# Nanobody replacements against a WbuC-family cupin

The target was a bacterial cupin fold metalloprotein of the WbuC family.

Target sequence: MKLITFGMVDELIAKAGATSRLRINHNIHESLSDPVQRLFIAAWRSSYFRPHRHPEKSEFAIVIRGLFDVIFFDDDGVVTERISAGPGTDTFAMEIPAGRYHTWIPMAEQSVFFEVKAGPYDPAASLLFAPWSPAEGTAQVKEFQAWLHTARIGERIL

Starting nanobody, numbered sequentially along its chain: QVQLQESGGGLVQPGGSLRLSCAASGSDEYADQDGWYRQAPGKQREPVAISYEEFELQYAEPVKGRFTISRDNAQNKVYLQMNSLKPEDTAVYYCWLIHKEGEENSWGQGTQVTVSS

Every structure and effect described here came from computational prediction, and none was confirmed by experiment.

## 1. F55Y

Predicted affinity after F55Y, in CDR2, stood level with that of the parent. Tyrosine lay against the target's Thr19 and Ile24 just as phenylalanine had, and its hydroxyl found no hydrogen-bond partner. Elsewhere, binder Glu103 lost contact with target Phe129. The starting design remained the parent.

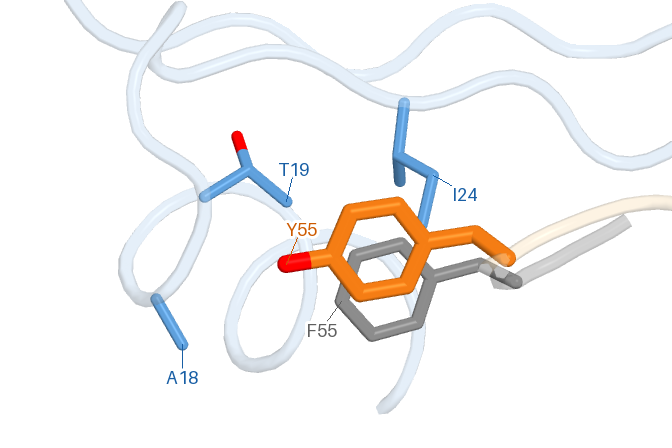
F55Y near target Thr19 and Ile24, with the old side chain in gray, the new one in orange and target residues in blue. Here and below, any dashes link polar atoms that lie close in one sampled model; only those that persist from model to model count as bonds in the text.

## 2. Y52E

Introducing Y52E into CDR2 increased the predicted affinity. Tyr52 had rested against the target's Arg21 and hydrogen-bonded to it, whereas the glutamate only grazed Arg21 and Tyr121.

The surrounding contacts shifted too. Binder Glu54 gained contact with target Thr19 and a hydrogen bond to Ser20, and binder Phe55 traded Thr19 for Asn25. Binder Glu53 lost its salt bridge to Arg21, and Glu56 its hydrogen bond to target Asn27. An acid near an arginine is chemically reasonable, but with so little direct contact, the gain may have come from the loop resettling. Y52E was carried forward.

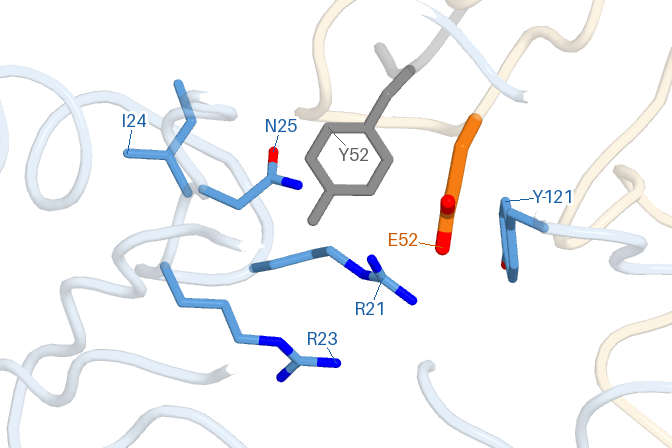
Y52E with target Arg21, Ile24, Asn25 and Tyr121.

## 3. D32A, E54G, K100R and E101Y

With D32A in CDR1, E54G in CDR2, and K100R and E101Y in CDR3, predicted affinity was essentially unaltered. Ala32 gave up the aspartate's salt bridge to target Arg21, but also removed a negative charge from beside target Glu136. Gly54 lost the glutamate's hold on Thr19, Ser20 and Arg21 and merely brushed Ile24.

Arg100 lacked the lysine's backbone hydrogen bond to target Arg50, and Tyr101 lay against Gly137 where the glutamate had met Ala135. Gains and losses may have cancelled, or these contacts may have mattered little. The parent was kept.

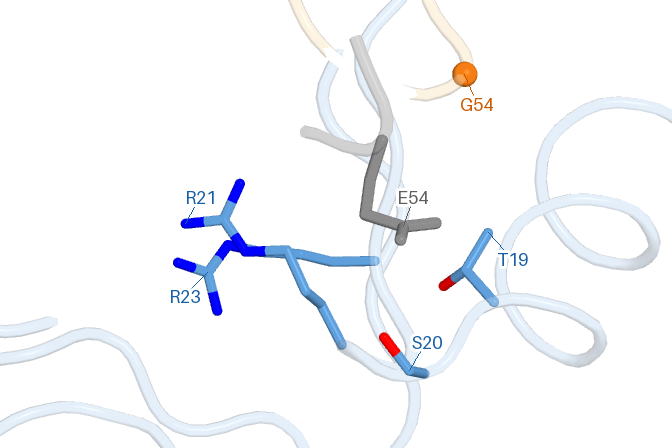
E54G with target Thr19, Ser20 and Arg21.

## 4. E56A, Q58F, E103A and N105M

With E56A and Q58F in CDR2 and E103A and N105M in CDR3, the predicted interface became far weaker. The mutant could not be placed reliably on the target, so only the old contacts were informative.

Glu56 had been peripheral, but Gln58 had hydrogen-bonded to target His29 and leaned on target Leu32. Glu103 and Asn105 had hydrogen-bonded to the target backbone at Phe129 and Ala124, respectively. Stripping polar groups from both loops at once plausibly cost too much, though no single replacement could be blamed. The mutant was discarded.

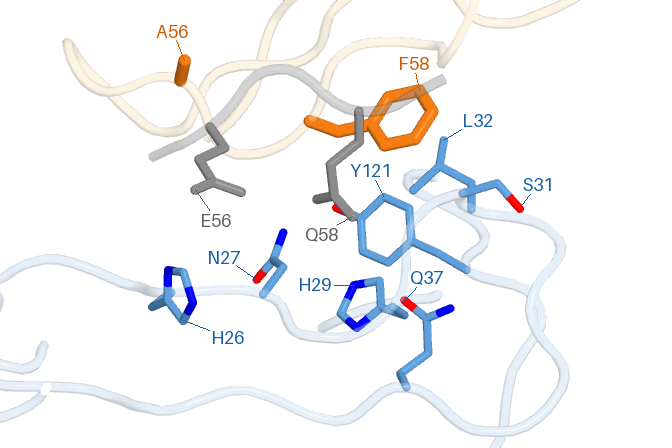
Q58F and E56A with target His26, Asn27, His29 and Leu32.

## 5. D32L

Predicted affinity after D32L stood above that of the parent. In CDR1, Asp32 had formed a salt bridge with target Arg21 while sitting close to the like charge of Glu136. Leucine had neither interaction and instead settled against target Phe129. In CDR2, Glu53 gained contact with target Arg21, Phe55 reached Arg23, and the backbone of Glu56 hydrogen-bonded to Asn25.

Relief of repulsion and added nonpolar contact probably both helped. Alanine had also removed the charge in mutant 3 without a net gain, which hinted that size mattered, although other replacements clouded that comparison. D32L joined Y52E in the parent.

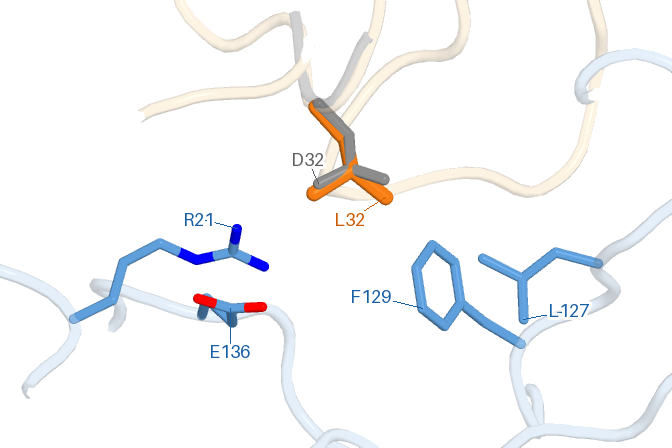
D32L with target Arg21, Phe129 and Glu136.

## 6. Y59D

Introducing Y59D into CDR2 sharply decreased the predicted affinity and left no dependable model of the complex. Tyr59 had made a main-chain hydrogen bond with the main chain of target Leu32. Aspartate could in principle do the same, so the contacts did not explain the loss. One possibility was that the aromatic ring supported the local fold and held that stretch of backbone in position. Tyr59 was retained.

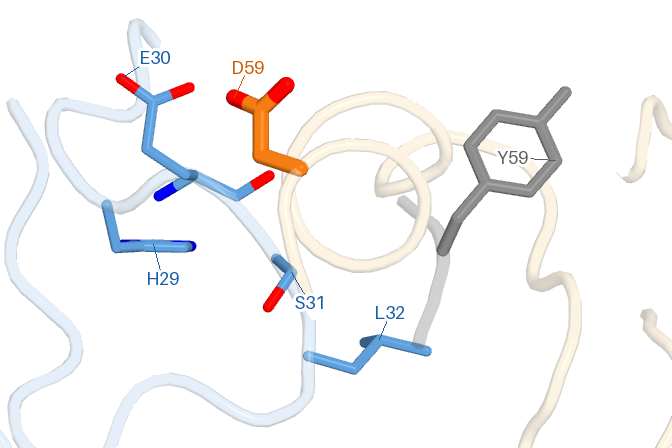
Y59D, laid onto the parent's pose, with target His29, Glu30, Ser31 and Leu32.

## 7. Y30N, E54G, F55V and G102T

With Y30N in CDR1, E54G and F55V in CDR2, and G102T in CDR3, predicted affinity improved. Position 30 had no persistent target contact before or after, and Thr102 lacked even the glycine's faint approach to Arg50 and Phe129.

The clearer changes were in CDR2. Gly54 surrendered the glutamate's contacts with target Thr19, Ser20 and Arg21, while binder Glu53 left Arg21 to engage Thr19 and the backbone of Ser20. Val55 kept the phenylalanine's contact with Asn25 but not with Arg23 or Ile24. Elsewhere, framework Pro47 gained contact with target Pro123, and binder Leu32 lost Phe129.

A less bulky, more flexible loop may have let Glu53 take over from Glu54, but the credit could not be divided. All four replacements were carried forward.

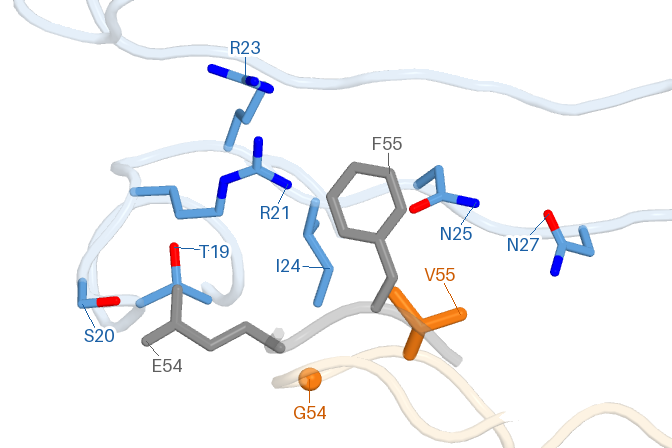
F55V and E54G with target Thr19, Ser20, Arg21, Ile24 and Asn25.

## 8. I50N, E52S, G54S and Y59N

Under I50N, E52S, G54S and Y59N, all in CDR2, the predicted interface became far weaker, and no trustworthy pose emerged. Ile50 had provided a nonpolar surface for target Leu32 and Pro123, a role that suits asparagine poorly. Glu52 had by now formed a salt bridge with Arg21, which serine could not reproduce. Gly54 had scarcely met the target.

The mutant also lacked the ring of Tyr59, whose replacement alone had been very costly in mutant 6. That might have sufficed, so the other positions could not be judged separately. The parent stayed.

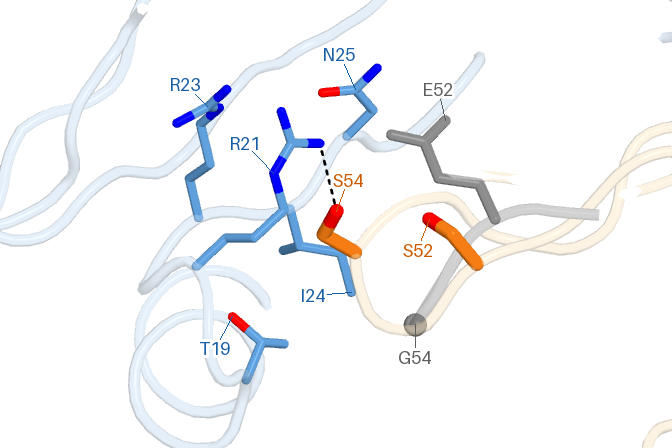
G54S and E52S with target Thr19, Arg21, Ile24 and Asn25.

## 9. D28N

Predicted affinity after D28N was about level with that of the parent. Neither residue at this CDR1 position made lasting contact with the target, which probably explained why the charge made little difference. The replacement was not adopted.

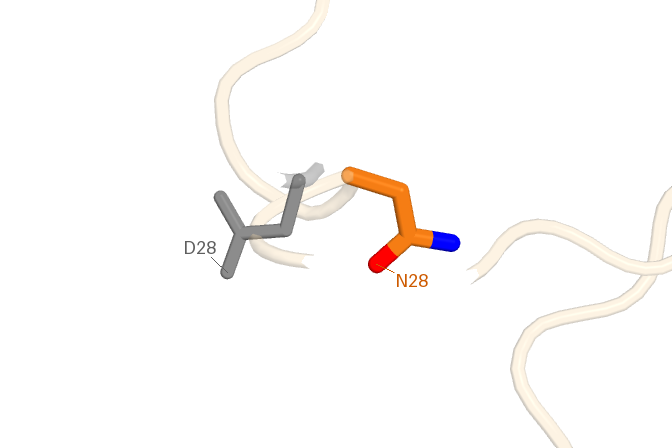
D28N, with no target residue close enough to be drawn.

## 10. E53T

Introducing E53T into CDR2 decreased the predicted affinity. Glu53 had lain against target Thr19 and hydrogen-bonded to both the side chain and backbone of Ser20. Threonine held none of these contacts. It can form hydrogen bonds too, but was presumably too short to reach this target loop. Glu53 was kept.

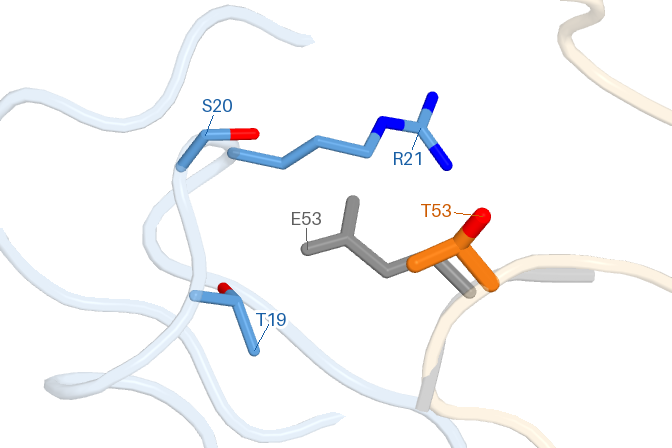
E53T with target Thr19, Ser20 and Arg21.

## 11. G54R, W96Q, K100R and E103P

With G54R in CDR2 and W96Q, K100R and E103P in CDR3, predicted affinity was severely compromised, and the binder's placement became uncertain. Trp96 had covered target Pro123 and Ala124, and glutamine offered no comparable flat, nonpolar face. Glu103 had touched Phe129 and Ala135 and formed a salt bridge with Arg50; proline removed that charge and restricted the backbone.

Arg54 added bulk and positive charge near target Arg21, while Arg100 conserved the charge of a lysine that had touched Glu136. Several explanations were plausible and none was isolated. The mutant was dropped.

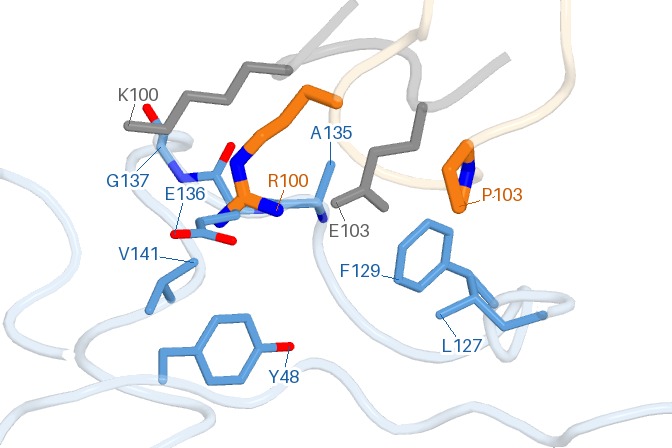
K100R and E103P, laid onto the parent's pose, with target Phe129, Ala135 and Glu136.

## 12. N105Q

Under N105Q, in CDR3, the predicted interface became neither stronger nor weaker. Like asparagine, glutamine sat against target Ala124 and hydrogen-bonded to its backbone, so the site appeared to accept either amide. Binder Glu103 also gained contact with target Glu136. The parent was unchanged.

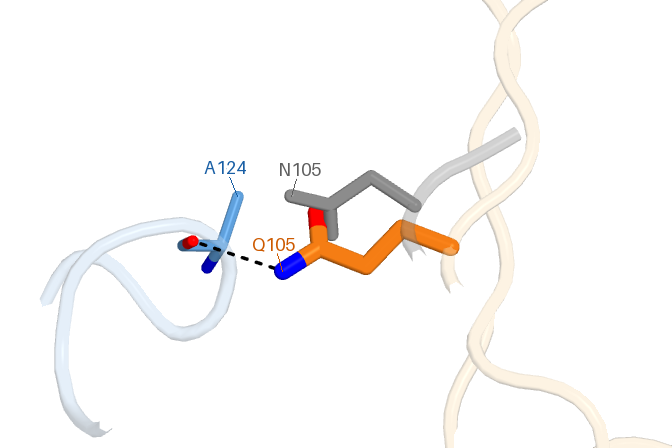
N105Q with target Ala124.

## 13. Q33I

Predicted affinity after Q33I fell below that of the parent. In CDR1, Gln33 had hydrogen-bonded to target Tyr121. Isoleucine has no polar side-chain group and found no stable contact in exchange.

Binder Glu53 also lost Thr19 and the Ser20 backbone, while Gly54 gained a main-chain hydrogen bond with target Asn25. The missing bond to Tyr121 was the simplest explanation, though the CDR2 shift may have contributed. Gln33 stayed.

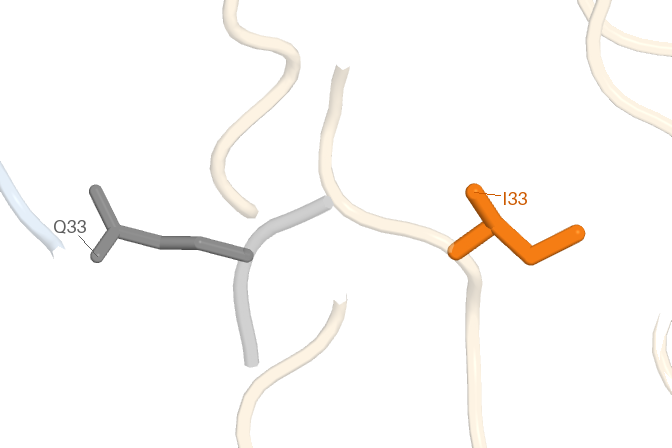
Q33I, with the parent laid onto the mutant's pose and no target residue close enough to be drawn.

## 14. E103S

Introducing E103S into CDR3 left the predicted affinity about the same. Serine lost the salt bridge to target Arg50 and the contact with Ala135, but escaped the like charge of Glu136. It stayed against Phe129 and hydrogen-bonded to that residue's backbone. Binder Leu32 regained Phe129, and Glu53 traded Thr19 and the Ser20 backbone for Arg21.

The salt bridge therefore seemed dispensable, perhaps because nearby repulsion had offset it or the new contacts compensated. The replacement was not kept.

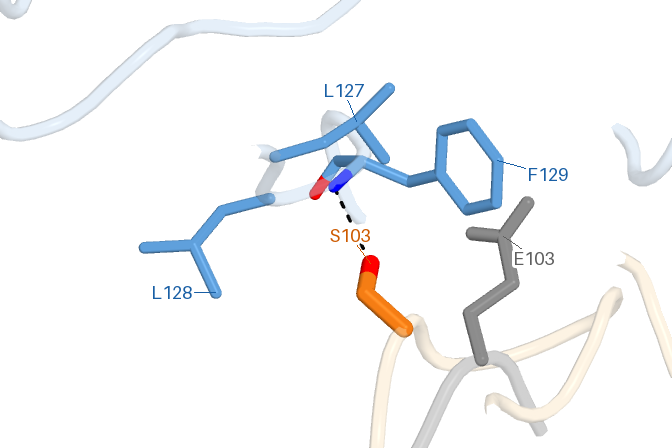
E103S, with the parent laid onto the mutant's pose, beside target Leu127, Leu128 and Phe129.

## 15. I98L

With I98L, in CDR3, predicted affinity was essentially unaltered. Ile98 had only skimmed target Pro123, and leucine made no consistent contact, so little seemed to be at stake. The parent stood.

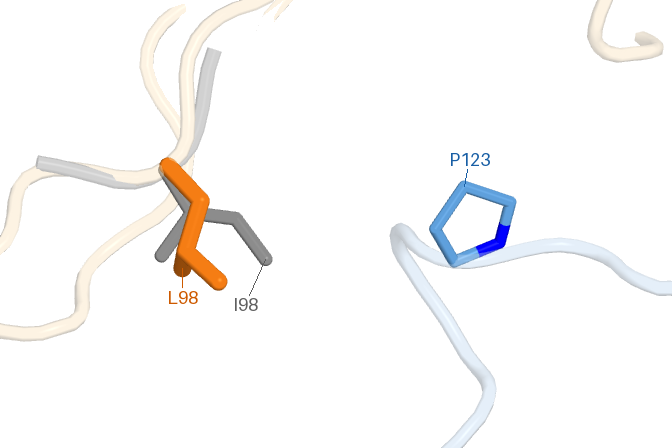
I98L with target Pro123.

## The best design and what the target favored

Mutant 7 was the best overall, carrying Y30N, D32L, Y52E, E54G, F55V and G102T. Its interface was modelled confidently, and its predicted affinity was far above that of the starting design.

Final sequence: QVQLQESGGGLVQPGGSLRLSCAASGSDENALQDGWYRQAPGKQREPVAISEEGVELQYAEPVKGRFTISRDNAQNKVYLQMNSLKPEDTAVYYCWLIHKETEENSWGQGTQVTVSS

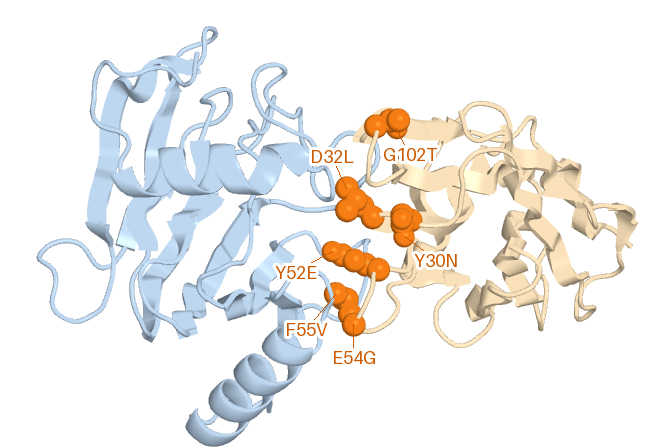
The final complex, with the target in pale blue, the binder in pale orange and side chains that differ from the start as orange spheres.

The predictions favored nonpolar and aromatic cover for target Leu32, Pro123 and Ala124, supplied by binder Pro47, Ile50, Trp96 and Trp107. Around this, binder Tyr37 hydrogen-bonded to target Asp122, Gln58 to Asn27, Glu61 to Ser31 and Ser33, and Lys64 formed a salt bridge with Glu30. None of these binder residues was replaced singly, so their importance was inferred from the models.

Single replacements gave firmer guidance. The predictions favored tyrosine at binder position 59, glutamine at 33 for target Tyr121, and the reach of glutamate at 53 for the Thr19 to Arg21 loop. They preferred glutamate to tyrosine at 52, near Arg21, and leucine to aspartate at 32, near Arg21, Phe129 and Glu136. Either amide served at 105, as did serine or glutamate at 103, and conservative changes at 28 and 98 made little difference.

The changes to avoid, by these predictions, were aspartate at 59, a short side chain at 53 and a nonpolar one at 33. Combinations that stripped several hydrogen-bonding groups, or made Ile50 or Trp96 polar along with other changes, were also strongly disfavored.